# Supplementary Note: Sequential Edits to a Minibinder Against Ribosomal Protein L30

The target is 50S ribosomal protein L30 from Candidatus Woesearchaeota, possibly one domain of it.

Target sequence: MAKKKEISEELKLLKEKVKDGKAILGTERVLKQLRLGNLDRIFLASNCPSEVKKDLTINAGLVGATLIDLELSNEELGVLCKKNFFITVLGIVKE

Starting binder, 65 residues: MNLKDAKKLTKEEFIELAKKYKKDEIDMLDGGEAEDGSLEVMMAIKGIFYKTNMTMEEYKEVRNQ

Here is the predicted structure of the unmutated complex.
Amino acid sequence: MAKKKEISEELKLLKEKVKDGKAILGTERVLKQLRLGNLDRIFLASNCPSEVKKDLTINAGLVGATLIDLELSNEELGVLCKKNFFITVLGIVKE
Amino acid sequence: MNLKDAKKLTKEEFIELAKKYKKDEIDMLDGGEAEDGSLEVMMAIKGIFYKTNMTMEEYKEVRNQ
């Protein structure tokens, strides 16, 4: 119950931030901005390759960003964000 | 992963490389949007990352191969 509510709230935040233009889409761009300390949190698709997830986990820990594993594939995450391309990694910019 | 570790290809090289491998050997990752409105597309094949830029129309053809 609590975990399901937490994920639902994070998905709501994700959709809101994409709509507001405050999300960074794409593995390369998210990693770059994450390393600069510009991201509050990152979301990973369920099929994110393990090597990519390992790098993102390390970098998120170093800068204090929250990492959220979604149960959505990169195709489904693209659809959720209303994009015609796959999204493996998504980041939310700091306010 | 390091931005410098991904091999940048022309879109023609990217498409040709993708044709040489089976669908299950290719991980199509994401199509981040560039400042000029084009897509920055990345795929992984046997642990090596490749990237290119292409239009949305070109991406749809590659994605659906």
């Amino acid at each position: 119950m609590a975990k399901k509510k937490e994920i639902s709230e994070e998905l709501k935040l994700l959709k809101e931030k994409v709509k507001d233009g405050k999300a960074i889409l794409g593995t390369e761009r998210v990693l770059k901005q994450l390393r600069l300390g510009n991201l509050d949190r990152i979301f990973l698709a369920s099929n994110c390759p393990s090597e990519v997830k390992k790098d993102l986990t390390i970098n998120a820990g170093l800068v204090g960003a929250t990492l959220i594993d979604l149960e959505l594939s990169n195709e489904e995450l693209g659809v959720l964000c209303k994009k015609n391309f796959f999204i493996t990694v998504l980041g939310i910019v700091k306010e | 992963m390091n931005l410098k570790d991904a091999k940048k290809l022309t879109k023609e090289e990217f498409i040709e490389l993708a044709k040489k491998y089976k669908k299950d050997e290719i991980d199509m990752l994401d199509g981040g949007e560039a400042e000029d409105g084009s897509l920055e597309v990345m795929m992984a094949i046997k642990g090596i990352f490749y990237k290119t830029n292409m239009t949305m129309e070109e991406y749809k053809e590659v994605r659906n191969q």

Every structure and every outcome below is computed, with binding effects judged from modelled complexes and not measured in an experiment.

## Round 1: Glu40Pro

With Glu40Pro, the overall complex is predicted to be much more loosely bound. Binder residue 40 sits on the second strand, where Glu40 forms a salt bridge with target Arg29, although target Glu28, also negative, lies close by. The model finds no dependable placement for the proline variant, so its contacts cannot be read. A likely factor is charge: proline has none to offer Arg29. The starting design remains the current lead.

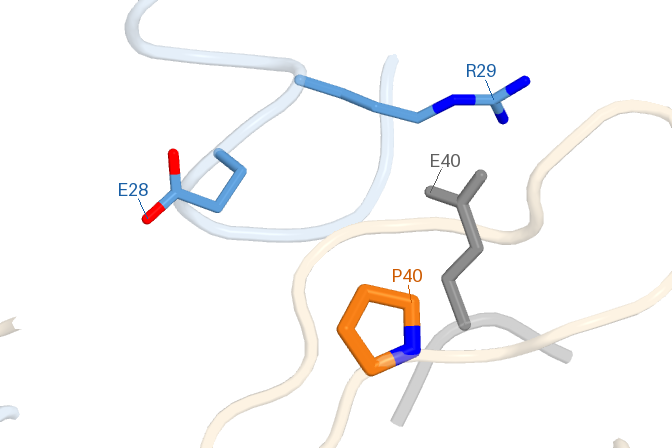
Close-up of Glu40Pro with target Glu28 and Arg29; the old side chain is gray, the new one orange and the target's residues blue. Dashes in these pictures mark polar contacts in a single prediction; some don't hold up in repeat predictions, and the text doesn't count them.

## Round 2: Gly31Ala

Due to Gly31Ala, the interaction is predicted to be reinforced. Residue 31 is on the binder's first strand, paired backbone to backbone with target Phe86. That pairing stays, and the new methyl group rests against target Phe85. Nearby, Met28 gives up its backbone hydrogen bond to Asn74 and its contact with Phe86, and reaches Pro49 and Thr88 instead. The gain probably reflects the small nonpolar surface that alanine adds beside an aromatic ring. Ala31 is carried forward in the new current lead.

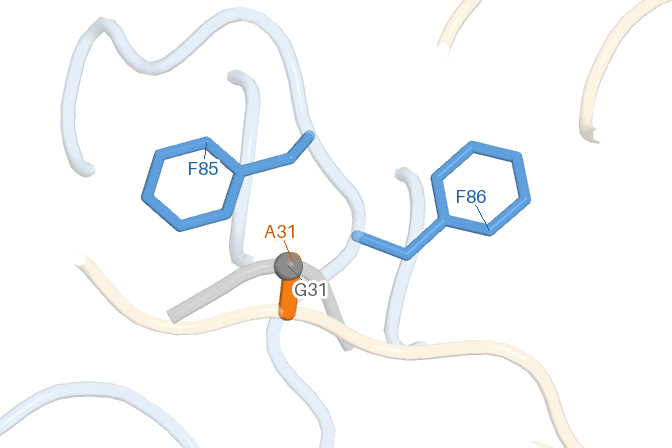
Close-up of Gly31Ala with target Phe85 and Phe86.

## Round 3: Ala31Ser, Glu40Lys

The pair Ala31Ser and Glu40Lys is predicted to weaken binding. Ser31 keeps both the contact with Phe85 and the backbone pairing with Phe86. Lys40 still lies against target Arg29, but the salt bridge is gone. Two positive charges now sit together there, which plausibly contributes, though the edits were not separated. The current lead keeps Ala31 and Glu40.

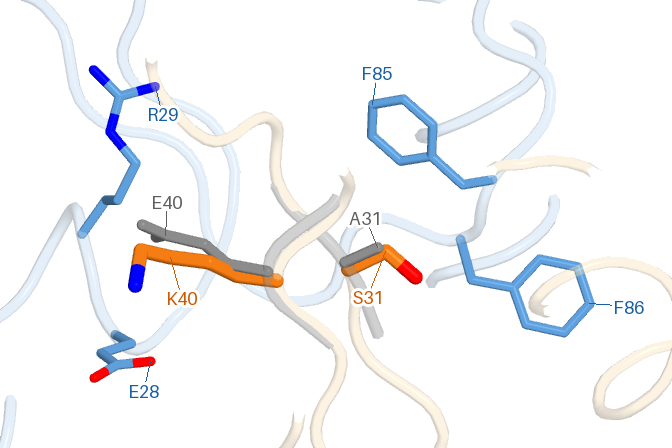
Close-up of Ala31Ser and Glu40Lys with target Glu28, Arg29, Phe85 and Phe86.

## Round 4: Leu29Trp, Asp30Met, Ala34Glu, Met56Ser

With these four edits, the overall complex is predicted to be much more loosely bound. In the current lead, Leu29's backbone hydrogen-bonds to Asn74, and Asp30's side chain hydrogen-bonds to Thr27, including its backbone. Ala34 is only marginally near Arg29, while Met56, on the second helix, covers Asn84. No reliable pose emerges for the variant. Methionine cannot replace the hydrogen bonds of Asp30, which may matter, but no single edit can be blamed. The lead is unchanged.

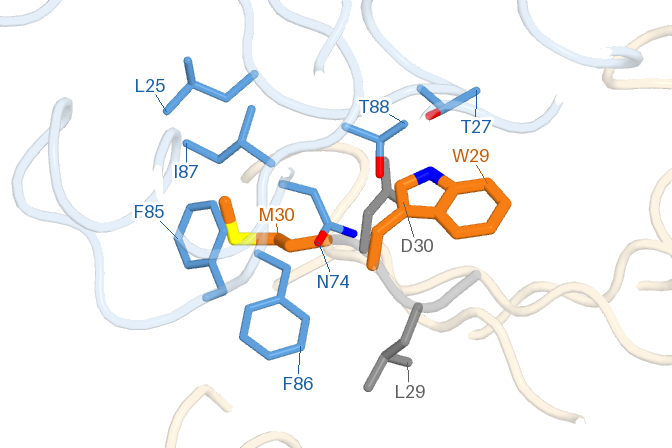
Close-up of Leu29Trp and Asp30Met, laid onto the earlier design's pose, with target Leu25, Thr27, Asn74, Phe85, Phe86, Ile87 and Thr88.

## Round 5: Leu39Ile

Due to Leu39Ile, the interaction is predicted to be badly undermined. Residue 39, on the second strand, touches target Phe85 both before and after. Around it, Leu29 gains Pro49 and Asp30 gains Gly26 and Thr27, whereas Met28 loses Pro49 and Thr88. Leucine and isoleucine are equally nonpolar and differ only in shape, and these contacts do not account for so large a drop. Leu39 stays in the current lead.

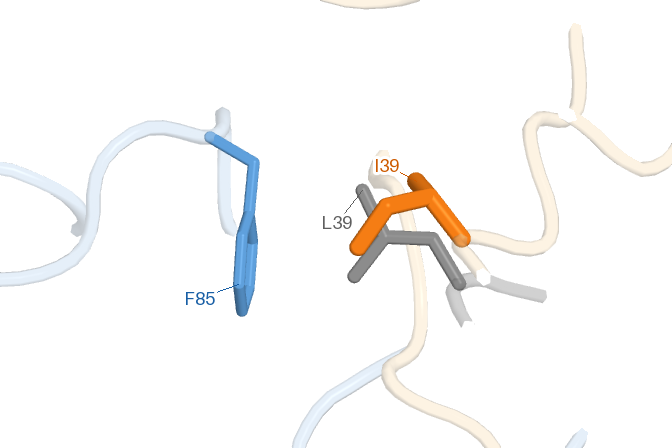
Close-up of Leu39Ile with target Phe85.

## Round 6: Val62Phe

Val62Phe is predicted to weaken binding. Residue 62 is on the second helix and has no steady contact with the target in either form, so any effect must be indirect. The first strand does shift: Met28 returns to Asn74 and Phe86 and leaves Pro49 and Thr88, while Leu29 regains Pro49. This exactly reverses the changes seen around Gly31Ala, perhaps because the bulkier ring disturbs the binder itself. The lead retains Val62.

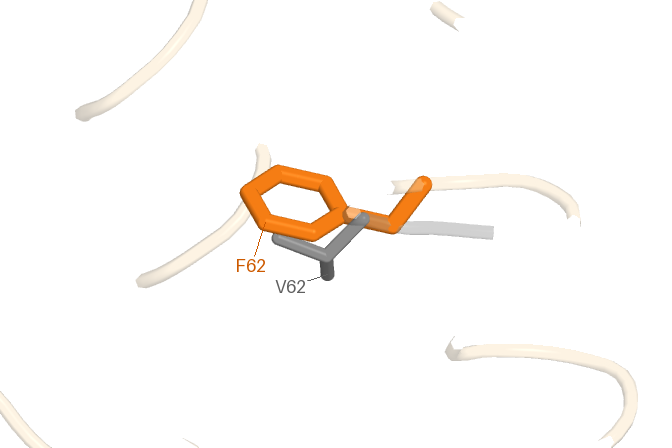
Close-up of Val62Phe, with no target residue close enough to be drawn.

## Round 7: Asn2Arg, Lys4Glu, Glu16Lys, Ala44Leu

With this set of four, the overall complex is predicted to be more tightly bound. In the N-terminal loop, Lys4 lies against target Arg35, positive beside positive; Glu4 forms a salt bridge there instead. On the second strand, Ala44 touches nothing steadily, while Leu44 covers Pro49 and Glu51. Arg2 is only loosely near Asp55, and residue 16 has no steady contact in either form. Leu3 gains Leu56 and Met28 gains Val52, though Leu29's backbone bond to Asn74 disappears. The opposite charge at residue 4 is a reasonable part of the explanation, but the credit cannot be divided. All four edits enter the new current lead.

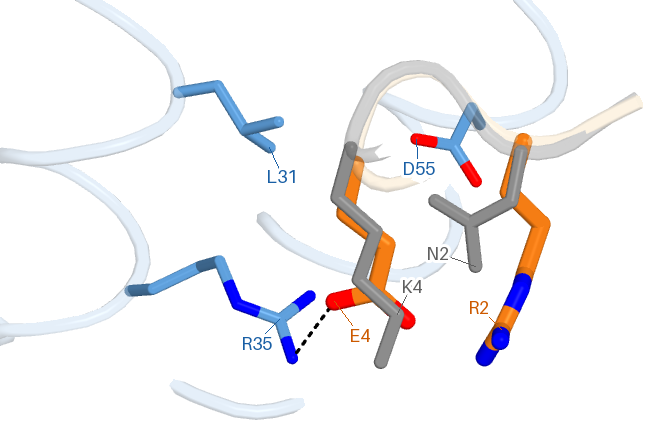
Close-up of Lys4Glu and Asn2Arg with target Leu31, Arg35 and Asp55.

## Round 8: Leu3Ala, Met42Gln, Met56Trp, Tyr59Phe

Due to these four edits, the interaction is predicted to be severely undermined. Leu3 sits among target Thr27, Leu31, Val52, Asp55 and Leu56, and its backbone bonds to Asp55. Met42 covers Thr27 and Glu28, Met56 covers Asn84 and Phe85, and Tyr59 combines contact with Phe85 and a side-chain hydrogen bond to the backbone of Phe86. The variant has no trustworthy pose. Alanine offers far less nonpolar surface than leucine, and phenylalanine lacks tyrosine's hydroxyl; either could contribute. The lead stands.

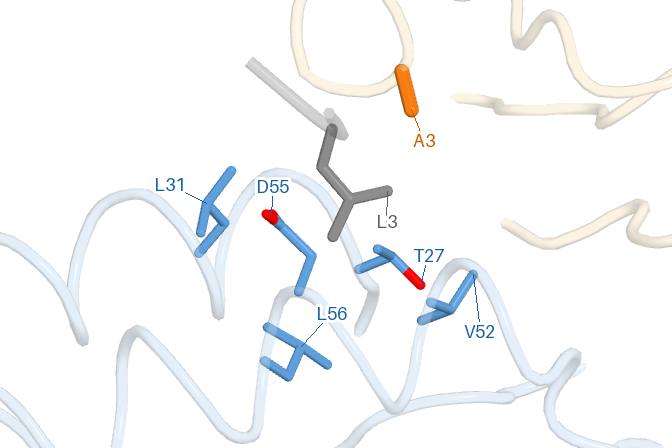
Close-up of Leu3Ala, laid onto the earlier design's pose, with target Thr27, Leu31, Val52, Asp55 and Leu56.

## Round 9: Ala31Ile, Gly32Thr, Leu44Phe, Lys51His

The combination of Ala31Ile, Gly32Thr, Leu44Phe and Lys51His is predicted to weaken binding greatly. Ala31 and its neighbour Gly32 lie close to the target along the first strand, Leu44 covers Pro49 and Glu51, and Lys51, on the third strand, forms a salt bridge with Glu28. The modelled placement is too uncertain to show what replaces these contacts. Added bulk at residues 31 and 32 may be hard to fit, but the edits are not isolated. The lead is kept.

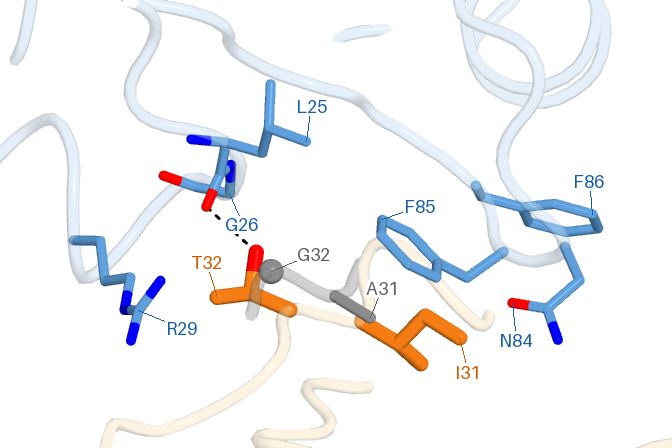
Close-up of Ala31Ile and Gly32Thr with target Leu25, Gly26, Arg29, Asn84, Phe85 and Phe86.

## Round 10: Leu3Ile, Glu33Pro, Glu40Asp, Gln65Asn

With these four edits, the overall complex is predicted to be more tightly bound. Ile3 preserves every contact of Leu3. On the first strand, Pro33 gives up Glu33's salt bridge with Lys83 but touches Leu25 and Phe85, and the backbone bond to Arg29 remains. Asp40 makes a salt bridge with Arg29 while staying near Glu28. Residue 65 has no steady contact either way. Keeping an acid beside Arg29 fits the result, without showing which edit drives it. All four are carried into the new current lead.

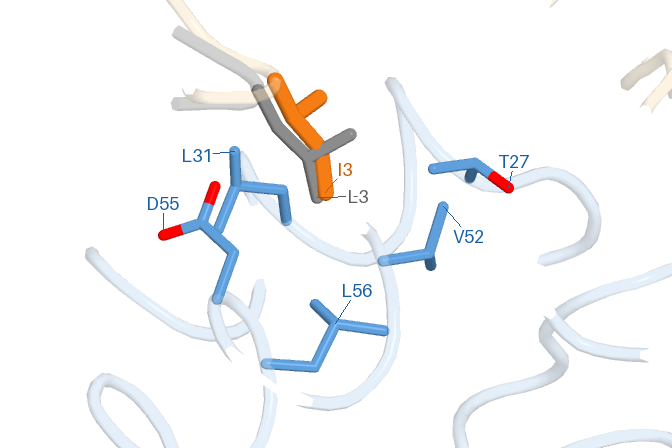
Close-up of Leu3Ile with target Thr27, Leu31, Val52, Asp55 and Leu56.

## Round 11: Ile3Leu, Ala31Gly, Asp40Tyr, Leu44Glu

Due to this group, the interaction is predicted to be drastically undermined. Two edits restore earlier residues, Leu3 and Gly31. The other two remove Asp40's charge beside Arg29 and replace the nonpolar Leu44 with an acid near target Glu51. No dependable pose results. Like charges at residue 44 and Glu51 are a plausible problem, but four edits changed at once. The lead is unaltered.

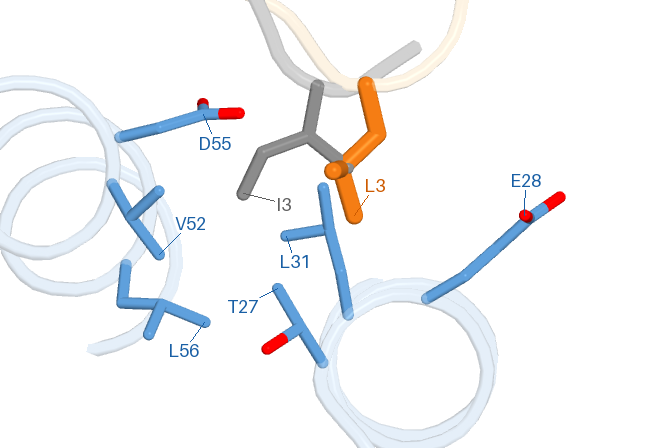
Close-up of Ile3Leu with target Thr27, Glu28, Leu31, Val52, Asp55 and Leu56.

## Round 12: Glu4Ser, Met28Leu, Asp30Ala, Met42Asn

The set Glu4Ser, Met28Leu, Asp30Ala and Met42Asn is predicted to weaken binding greatly. Ser4 loses the salt bridge with Arg35. Leu28 exchanges contacts with Pro49, Val52 and Thr88 for a backbone bond to Asn74. Ala30 loses side-chain hydrogen bonds to Thr27 and Thr88 and touches Ile87 instead, while Asn42 has only faint contact with Thr27 and Glu28. The combined loss of charge pairing and hydrogen bonding probably matters. None of these edits is kept.

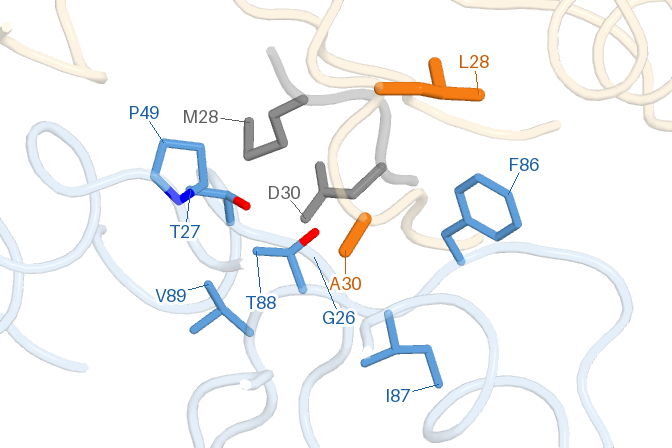
Close-up of Asp30Ala and Met28Leu with target Gly26, Thr27, Pro49, Phe86, Ile87, Thr88 and Val89.

## Round 13: Phe49Lys

With Phe49Lys, the overall complex is predicted to be much more loosely bound. On the third strand, Phe49 covers target Glu51 and Val52. Lys49 gains a salt bridge with Glu51 but loses Val52, and Met42 also lets go of Thr27 and Glu28. The new charge pair apparently does not repay the lost nonpolar contact. Phe49 remains in the lead.

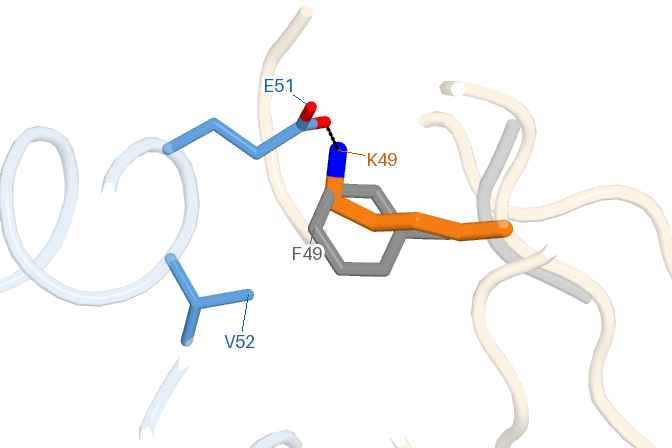
Close-up of Phe49Lys with target Glu51 and Val52.

## Round 14: Ile3Pro, Asp27Ile, Met28Ser, Asp30Phe

Due to these four edits, the interaction is predicted to be heavily undermined. They alter the well-buried Ile3, Asp27 at the margin near Pro49, Met28 against Pro49, Val52 and Thr88, and the hydrogen-bonding Asp30. The variant's pose is not reliable enough to read. Serine supplies little nonpolar surface and phenylalanine no side-chain hydrogen bond, so either may contribute. The lead continues as before.

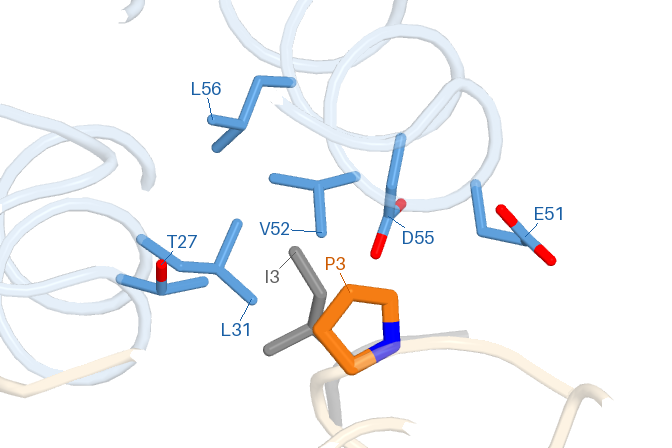
Close-up of Ile3Pro, laid onto the earlier design's pose, with target Thr27, Leu31, Glu51, Val52, Asp55 and Leu56.

## Round 15: Arg2Glu, Leu29Trp, Lys60Val, Arg63Tyr

The group Arg2Glu, Leu29Trp, Lys60Val and Arg63Tyr is predicted to weaken binding greatly. The binder shifts on the target. Trp29 gains Thr27, Pro49, Val52 and Thr88, but Met28 loses Pro49 and Val52. On the second helix, Tyr63 gives up Arg63's hydrogen bond to the backbone of Asn84 and its contact with Phe86, and is left only near Asn47. Trp29 may be crowding Met28 out, though the edits are not separated. The lead is retained.

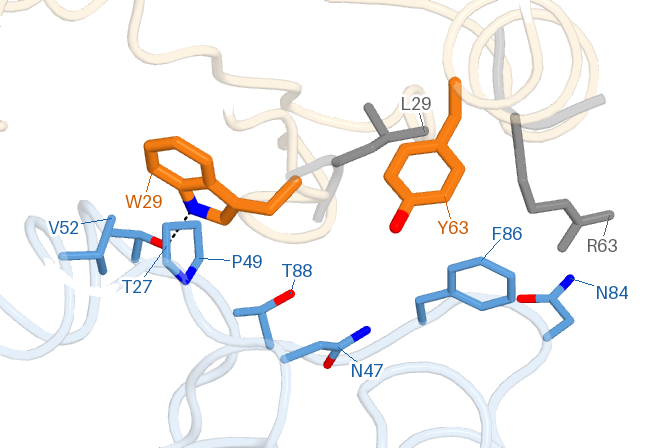
Close-up of Leu29Trp and Arg63Tyr with target Thr27, Asn47, Pro49, Val52, Asn84, Phe86 and Thr88.

## Round 16: Phe14Ala, Pro33Leu

With Phe14Ala and Pro33Leu, the overall complex is predicted to be more tightly bound. Residue 14, on the first helix, has no steady target contact before or after. Leu33 keeps the backbone bond to Arg29 but loses Pro33's contacts with Leu25 and Phe85. Elsewhere, Leu29 gains Phe86 and Asp40 lies more fully against Arg29. These modest changes do not clearly explain the gain. Both edits join the new current lead.

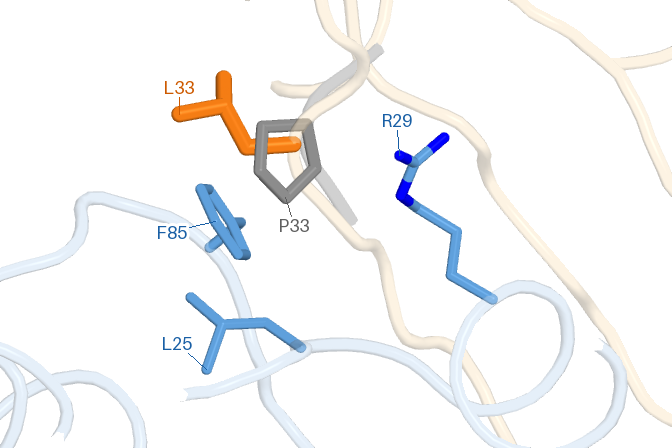
Close-up of Pro33Leu with target Leu25, Arg29 and Phe85.

## Round 17: Arg2Glu

Due to Arg2Glu, the interaction is predicted to be essentially undisturbed. Arg2 is only loosely near target Asp55; Glu2 places a like charge there. The contact is probably too slight for its charge to count for much. The lead keeps Arg2.

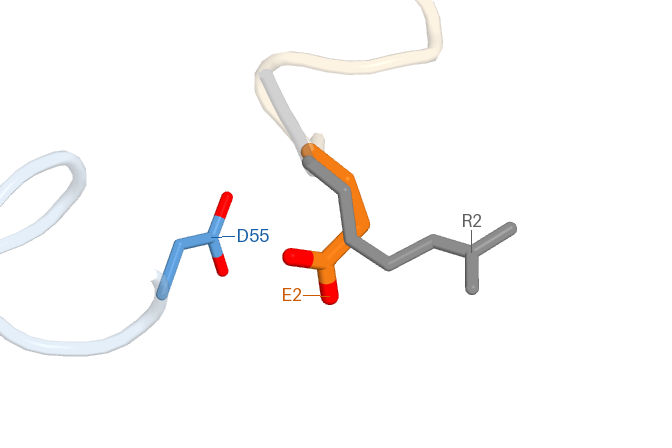
Close-up of Arg2Glu with target Asp55.

## Round 18: Ile3Val, Met42Arg

The pair Ile3Val and Met42Arg is predicted to weaken binding greatly. Val3 keeps Leu31, Val52 and Asp55 but loses Thr27 and Leu56. Arg42 gains a salt bridge with Glu28 and loses Thr27. Valine's smaller side chain may leave the site underfilled, but the two effects cannot be separated. Neither edit is adopted.

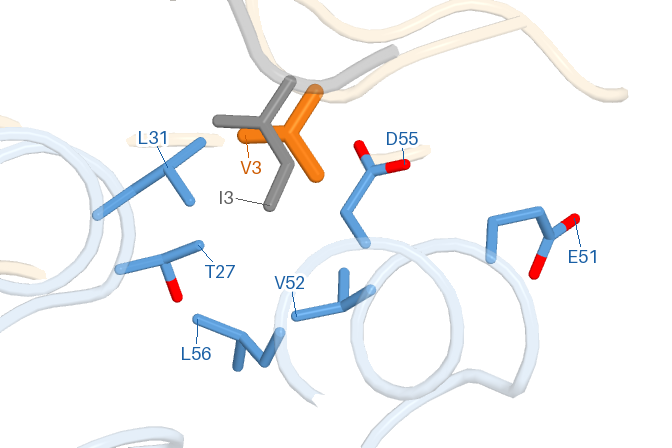
Close-up of Ile3Val with target Thr27, Leu31, Glu51, Val52, Asp55 and Leu56.

## Final design and lessons

The lead from round 16 is the overall best, predicted to bind far better than the starting design.

Final binder: MRIEDAKKLTKEEAIKLAKKYKKDEIDMLDAGLAEDGSLDVMMLIKGIFYKTNMTMEEYKEVRNN

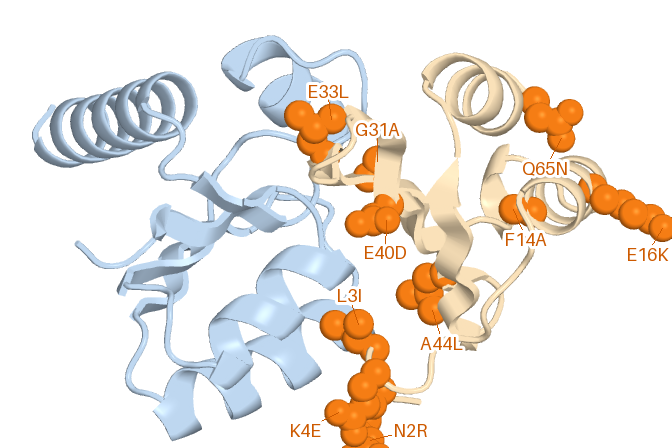
The whole final complex, with the target pale blue, the binder pale orange and the side chains that differ from the start shown as orange spheres.

The predictions favor a binder that places nonpolar side chains over the target's mixed surface and fixes the edges with matched charges. Residue 3 wants a mid-sized nonpolar side chain among Leu31, Val52 and Leu56: leucine and isoleucine both serve in leads, while alanine, valine and proline appear only in weaker combinations. Phe49 should stay aromatic rather than become lysine, a result seen in isolation. Met28, Met42 and Leu44 also suit nonpolar roles, but their replacements were tested only in groups.

Charge should oppose the target's. An acid at residue 40 suits Arg29, Glu4 suits Arg35, and Lys51 suits Glu28. Asp30, Tyr59 and Arg63 supply side-chain hydrogen bonds that are best kept, though this advice too rests on grouped edits.

At residue 31, alanine is favored over glycine, while serine and isoleucine occur only in weaker combinations. Leu39 and Val62 are best left alone, even though contacts do not explain why. Residue 33 is tolerant, since glutamate, proline and leucine all appear in leads with the backbone bond to Arg29 intact, and residue 2 seems to matter little. The main things to avoid are proline at residue 40, lysine at residue 49, and trading nonpolar cover for a new salt bridge on the assumption that charge alone will compensate.